The target was a glyoxalase from Streptomyces.

Target sequence: MNITHAQFVTLPVADQDRAKTFYTDALGFDVVADRQMGPVRWLAVAPEGAQTHFVLAAAEQGFTPGSVHGTALVSADLDGDCAALRAAGAKVEGPDDQPWGRQATLEDPDGNRFVLSAEG

Starting binder: SYHYEVEGPDNPEVRKFLKEAKKVRKPLFIKFMGLMAKYETAEEKGDEEKAKKVMKKLEEQAEKYEKFEKKAEKVMKKIAKKHGLKLKVN

The two are predicted to dock like this:
């Protein structure tokens, strides 16, 4: 088996502009690409230095907005990030201590859900 | 992004057409995603000739997709008119 990495993962969204604002302004992700190609807007975002990026895919492309649950993100300052996300109006639960570590959950404006895991 | 909204009462013919259009859109977009992965890989490797070749295929795929969306819009306009509904294009 010779797979080397994940190139990108799709996050289905209803409104790409609203989603772009959330991922860049609230989550602090970089815009990897935002390019119109015919009817497709290729919109990709990622944390700085990430090998894999997220494609914010429009609903009309056959995906259900908010249907992706359980994507994990790692935070170097989970309590600080959760406080900042709440201040920005994001839906955050936790952080809570679990047998495997301290984690929170985050929901984007379309209903896609993330586990935010503490580093360490 | 290309999409339209039908304003007015829920209509079974509108719902059926949107469902059928979605079946066509999905494989068009899947092929677009595969081509984008090839393009990004070529760019990361500095393979300019491969990147240009894949971009040409992306442009062709975008044209096929656009042709479908133009046809779909015309059909939806006819359905909306038939039922006295408004069609809003965003």
């Amino acid at each position: 088996m010779n797979i080397t990495h994940a190139q990108f993962v799709t996050l289905p969204v209803a409104d790409q502009d609203r989603a772009k604002t959330f991922y860049t302004d609230a989550l602090g992700f970089d815009v990897v690409a935002d390019r119109q190609m015919g009817p497709v807007r290729w919109l990709a975002v990622a944390p700085e230095g990430a090998q894999t990026h997220f494609v914010l895919a429009a609903a009309e492309q056959g995906f259900t907005p908010g249907s992706v649950h359980g994507t994990a993100l790692v935070s170097a300052d989970l309590d600080g990030d959760c406080a900042a996300l709440r201040a920005a109006g994001a839906k955050v639960e936790g952080p809570d201590d679990q047998p495997w570590g301290r984690q929170a959950t985050l929901e984007d404006p379309d209903g896609n859900r993330f586990v935010l895991s503490a580093e360490g | 992004s290309y999409h339209y909204e039908v304003e007015g009462p829920d209509n079974p013919e509108v719902r059926k057409f949107l469902k059928e259009a979605k079946k066509v859109r999905k494989p068009l977009f899947i092929k677009f995603m595969g081509l984008m992965a090839k393009y990004e890989t070529a760019e990361e490797k500095g393979d300019e000739e491969k990147a240009k070749k894949v971009m040409k295929k992306l442009e062709e795929q975008a044209e096929k997709y656009e042709k479908f969306e133009k046809k779909a819009e015309k059909v939806m306009k006819k359905i909306a008119k038939k039922h006295g509904l408004k069609l809003k294009v965003n």

All structures and binding outcomes described here were computed, and none was measured.

Applied to the starting binder, p.Phe32Ile+p.Glu66Phe yielded a looser predicted complex. Binder Phe32 had rested against target Met37, Val40 and Trp42, whereas isoleucine reached only Val40. The new Phe66 settled against target Pro39, but that apparently did not make up for the missing ring at 32.

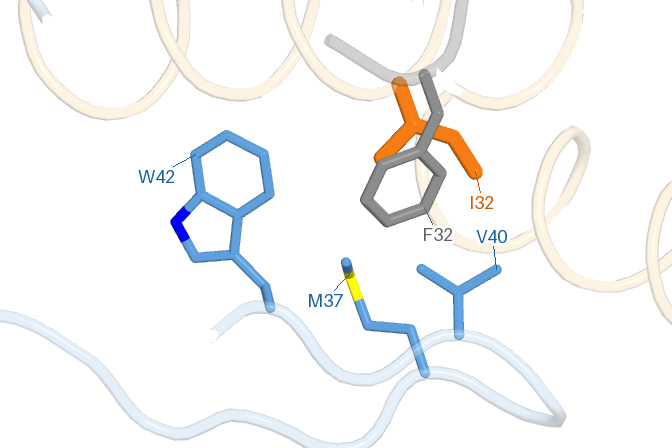
The p.Phe32Ile site, with the old side chain in gray, the new one in orange and target Met37, Val40 and Trp42 in blue. In every panel, a dashed line is a polar contact in that particular model; some don't hold up in repeat predictions, and the text doesn't count them.

My read on p.Phe32Tyr+p.Glu40Ser was a probable loss in predicted affinity. Tyr32 hydrogen-bonded to the backbone of target Met37 but left Trp42, while the short Ser40 gave up the glutamate's hydrogen bonds to target Gln7, Trp42 and His53. Binder Glu44 also let go of Gln7. Either mutation could have been responsible.

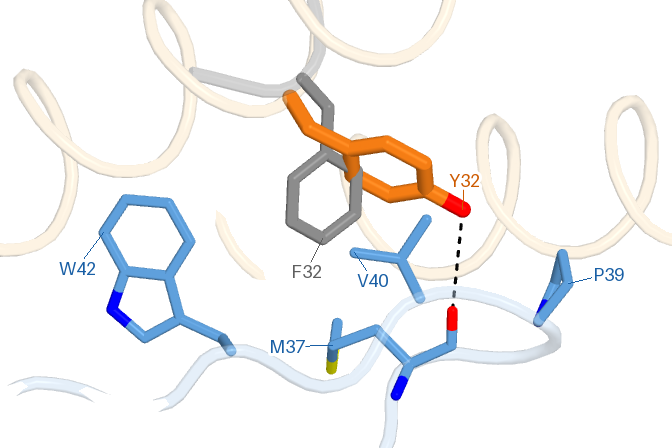
The p.Phe32Tyr site with target Met37, Pro39, Val40 and Trp42.

For p.Met33Ala, the computed verdict was an equivalent binder. Alanine kept the contact with target Trp42 and added Phe8, although binder Phe29 lost target Val40. A long side chain seemed dispensable at this point on the first helix.

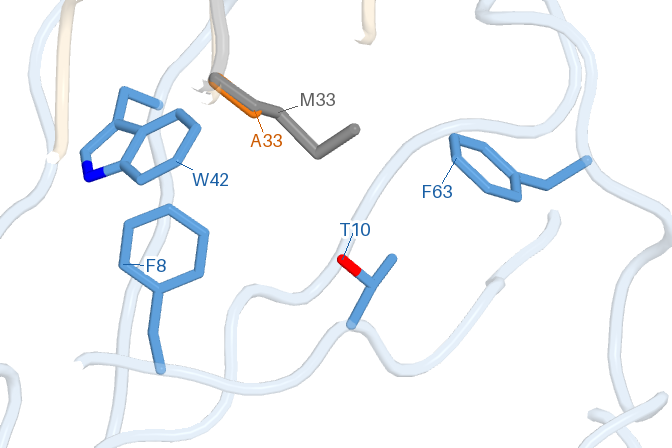
The p.Met33Ala site with target Phe8, Thr10, Trp42 and Phe63.

If tested, p.Lys22Met+p.Arg25His was expected to come out behind the parent, still the starting binder. Met22 lay against target Gln61 and Gly62, where lysine had only grazed Gly62, and His25 stayed peripheral. Binder Phe29 again lost target Val40, but that had been tolerated before, so the contacts gave no clear explanation.

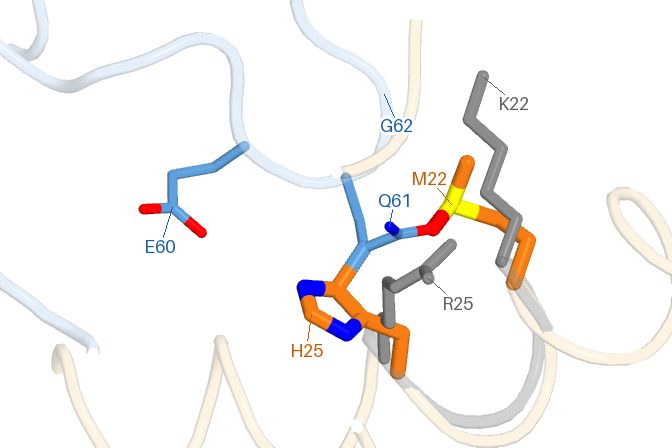
The p.Lys22Met+p.Arg25His sites with target Glu60, Gln61 and Gly62, the old binder overlaid on the new pose.

Introducing p.Glu69Asp gave a binder modelled as equivalent to the parent. The shorter acid largely withdrew from target Pro39, while binder Leu58, also on the second helix, picked up target Met37. The contact at 69 looked expendable.

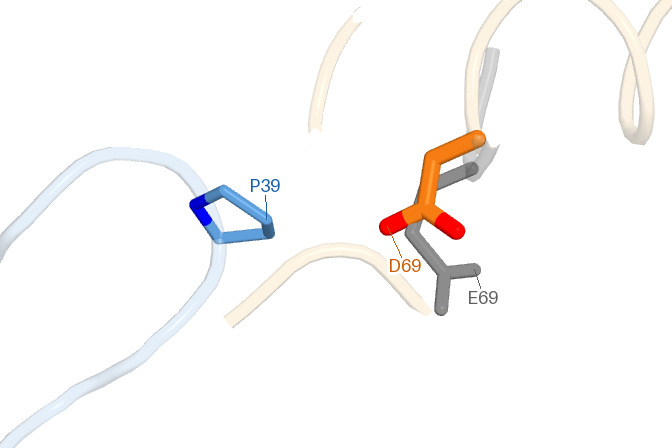
The p.Glu69Asp site with target Pro39.

I read p.Ala37Ser+p.Glu40Lys as probably making no real difference to predicted affinity. Ser37 traded contact with target Phe8 for a hydrogen bond to Gln7. Lys40 lay along target Gln7, Phe8 and His53, bonding to His53 and the backbones of Gln7 and Gln51, while binder Glu44 lost its bond. In this pairing, position 40 apparently did not need a negative charge.

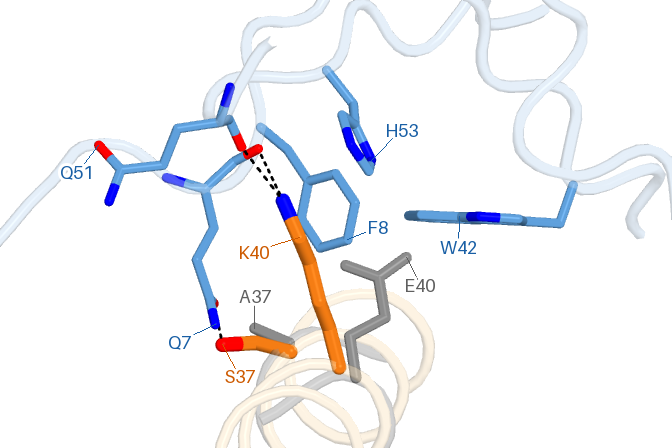
The p.Ala37Ser+p.Glu40Lys sites with target Gln7, Phe8, Trp42, Gln51 and His53.

The predicted verdict on p.Phe29Gln+p.Ala37Leu was a severely impaired binder. In the parent, Phe29 had nestled among target Val40, Gln61 and Phe63, and Ala37 against Phe8. The variant could not be placed reliably on the target, so lost aromatic packing and crowding by leucine remained only guesses.

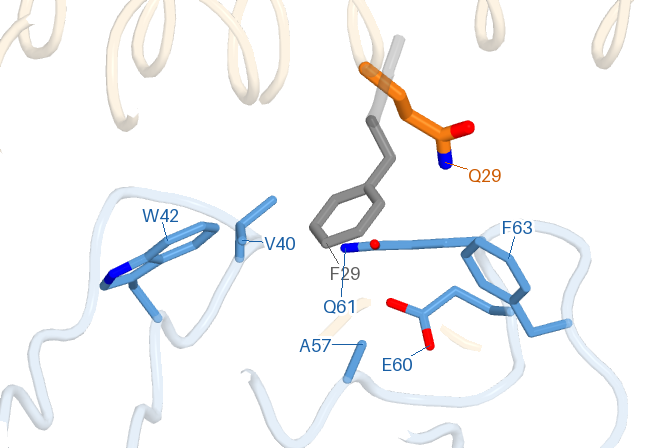
The p.Phe29Gln site with target Val40, Trp42, Gln61 and Phe63.

In a test, p.Ala62Phe was expected to trail the parent. Alanine had touched target Met37, and the ring extended that contact to Gly38 and Pro39. Added contact did not explain the decline, though the bulk may have fitted awkwardly against this loop.

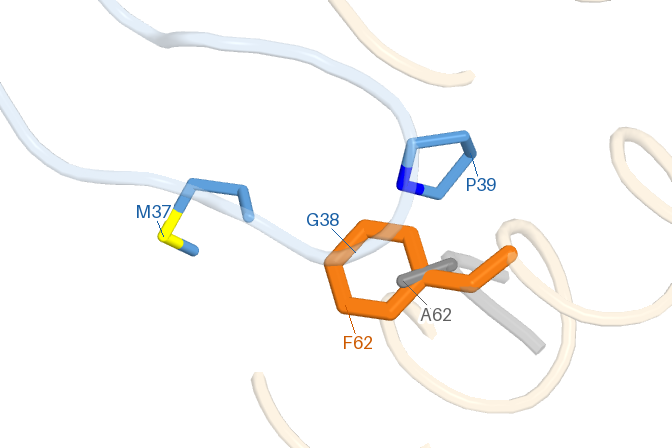
The p.Ala62Phe site with target Met37, Gly38 and Pro39.

Making p.Phe29Ile+p.Glu66Val produced a weaker binder in the model. Ile29 kept target Gln61 but lost Val40 and Phe63. Val66 met target Pro39, while binder Tyr2 lost that proline and binder Ala62 lost target Met37. I suspected the missing ring, though the mutations were not separated.

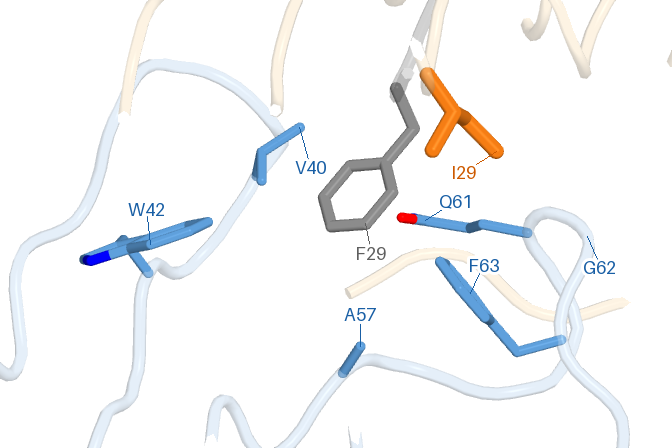
The p.Phe29Ile site with target Val40, Trp42, Gln61 and Phe63.

My reading of p.His3Phe was a probable gain in predicted affinity. In the binder's N-terminal loop, histidine had only brushed target Glu60, whereas phenylalanine lay against it, plausibly covering the nonpolar part of that side chain. Binder Tyr65 also gained a hydrogen bond to target Gln61. This variant became the parent.

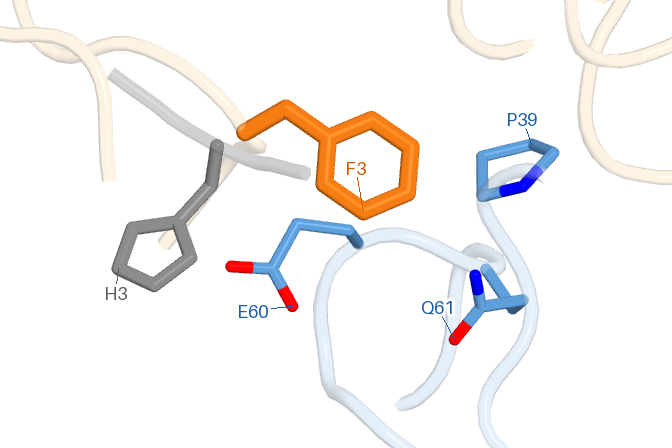
The p.His3Phe site with target Pro39, Glu60 and Gln61.

On that parent, p.Phe32Arg was judged computationally to be an impaired binder. Arginine abandoned target Met37, Val40 and Trp42 for a salt bridge with Glu60, and the pose shifted. Binder Phe3 gained contacts, but Phe29 lost target Gln61 and Phe63, and binder Ala37 lost target Phe8. The ion pair seemed a poor exchange for hydrophobic anchoring.

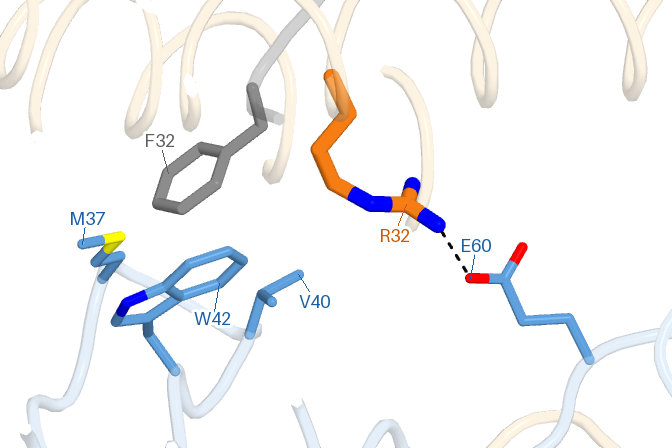
The p.Phe32Arg site with target Met37, Val40, Trp42 and Glu60.

If assayed, p.Glu49Lys was expected to finish level with the parent. Neither side chain engaged the target consistently, which presumably made the charge reversal harmless. It was not carried forward.

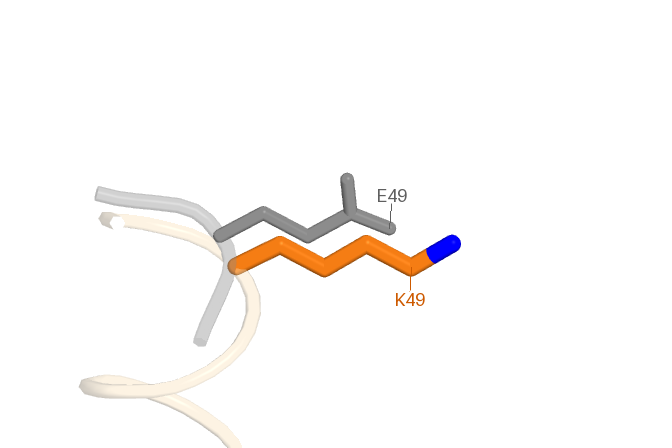
The p.Glu49Lys site, with no target residue near enough to draw.

Adding p.Arg25Glu+p.Glu44Arg loosened predicted binding. Arg44 gave up the hydrogen bond to target Gln7 and merely skimmed His5. Glu25 placed an acid near target Glu60, possibly repelling it, and binder Phe3 lost its contact there. Either site could have carried the cost.

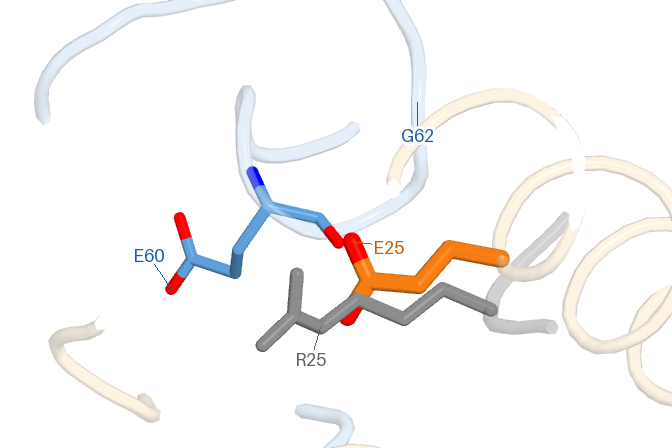
The p.Arg25Glu site with target Glu60 and Gly62.

I took p.Phe29Met+p.Glu66Asp as a likely loss in computed affinity. Methionine held target Val40 and Gln61 but missed Phe63, while position 66 remained marginal. This again suggested that an aliphatic chain could not stand in for the ring at 29.

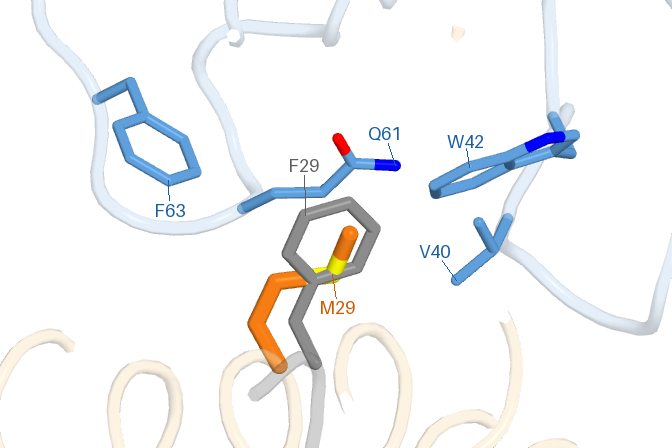
The p.Phe29Met site with target Val40, Trp42, Gln61 and Phe63.

For p.Lys22Tyr, the modelled verdict was a poorer binder. Tyrosine made fuller contact with target Gly62, but binder Tyr65 lost its hydrogen bond to target Gln61. As with methionine here, removing a positive charge near target Glu60 may have mattered.

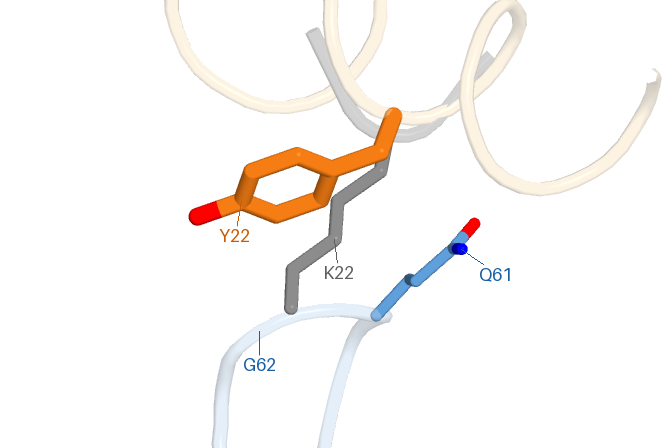
The p.Lys22Tyr site with target Gln61 and Gly62.

Put to a test, p.Glu44Phe was expected to fall behind the parent. The ring could not replace the glutamate's hydrogen bond to target Gln7 and found no lasting partner, so the loss seemed to go uncompensated.

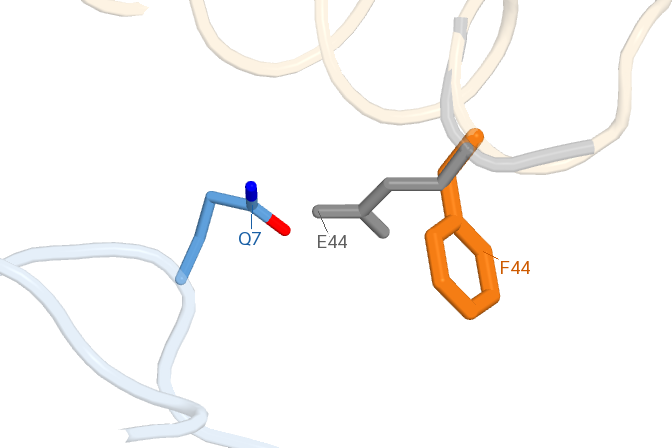
The p.Glu44Phe site with target Gln7.

Applied to the parent, p.Glu40Tyr+p.Tyr65Gln yielded a tighter predicted binder. Glu40 had bonded to target Gln7 and His53; tyrosine instead lay against Gln7, Phe8 and Trp42 and hydrogen-bonded to Trp42, chemistry that plausibly suited this aromatic sheet surface. Gln65 kept target Pro39 but lost Val40 and the Gln61 bond. Binder Lys22, Arg25 and Lys26 gained contacts around target Glu60 and Gln61, while binder Met36 lost target Met37. Neither mutation could be credited alone, and both passed into the new parent.

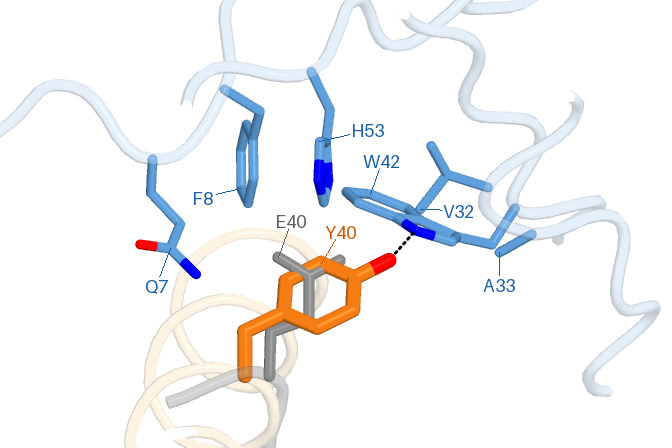
The p.Glu40Tyr site with target Gln7, Phe8, Trp42 and His53.

My read on p.Met33Gly+p.Glu69Asp was a probable drop in predicted affinity. Glycine scarcely reached target Phe8 and Trp42, which methionine had covered, and Asp69 retreated from target Pro39. Despite gains at binder Gln65 and Glu66, binder Lys22 and Arg25 lost their hold on target Glu60, and binder Ala37 left Phe8. Since p.Glu69Asp and p.Met33Ala had each been neutral earlier, I suspected glycine, which lacks a side chain and tends to destabilize helices.

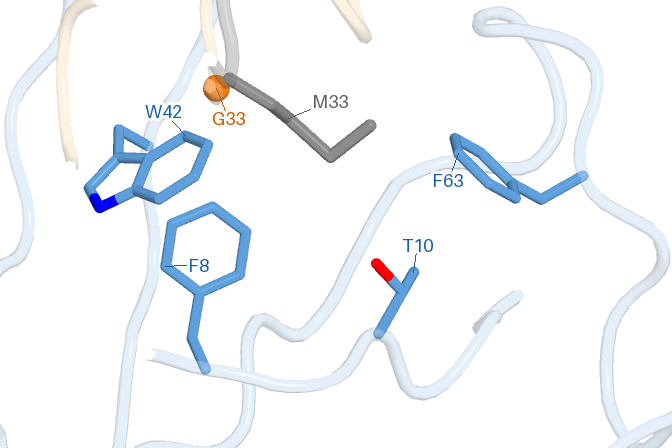
The p.Met33Gly site with target Phe8, Thr10, Trp42 and Phe63.

The computed verdict on p.Met33Trp was an impaired binder. Tryptophan kept target Phe8 and Trp42, added Val40, Ala57, Gln61 and Phe63, and hydrogen-bonded to Thr10. However, binder Lys22 lost target Glu60 and Gly62, and binder Arg25 lost its bond to the Glu60 backbone. The large ring may have levered that stretch of helix away.

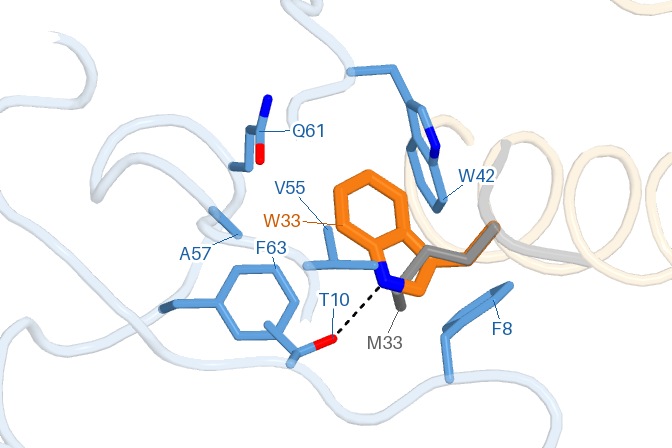
The p.Met33Trp site with target Phe8, Thr10, Trp42, Ala57, Gln61 and Phe63.

The best design overall carried p.His3Phe+p.Glu40Tyr+p.Tyr65Gln. It was predicted to bind far better than the start, with a confidently modelled interface.

Its sequence: SYFYEVEGPDNPEVRKFLKEAKKVRKPLFIKFMGLMAKYYTAEEKGDEEKAKKVMKKLEEQAEKQEKFEKKAEKVMKKIAKKHGLKLKVN

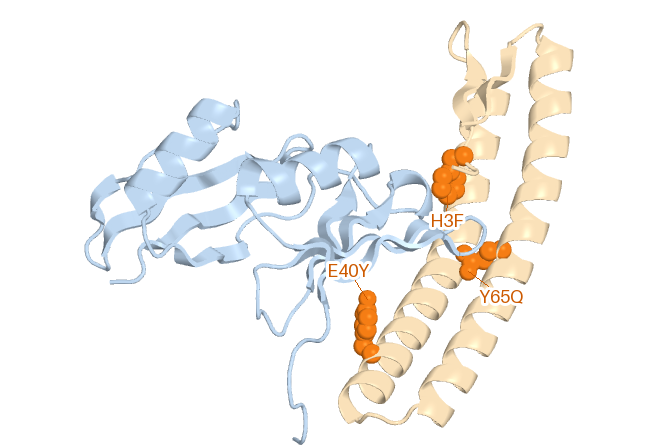
The whole final complex, with the target pale blue, the binder pale orange and side chains that differ from the start as orange spheres.

Taken together, the predictions favored a first helix presenting aromatic side chains to the target's sheet and its neighboring residues. Binder Phe29 sat among target Val40, Trp42, Ala57, Gln61 and Phe63, and binder Phe32 covered target Met37, Val40 and Trp42; every variant replacing either fared worse. Binder Tyr40, introduced together with Gln65, added a hydrogen-bonding ring beside target Phe8 and Trp42. Between these rings, binder position 33 accepted methionine or alanine, whereas the glycine and tryptophan variants fell behind.

At the edges, the models preferred binder Phe3 against target Glu60, the basic Lys22 and Arg25 of the binder nearby, and binder Glu44 as a hydrogen-bond partner for target Gln7. On the second helix, they favored a small residue at 62 and tolerated the changes at 49 and 69. They argued against putting charge on the hydrophobic patch at 32, and against adding large rings at 22, 33 or 62, where extra contact came with weaker predicted binding.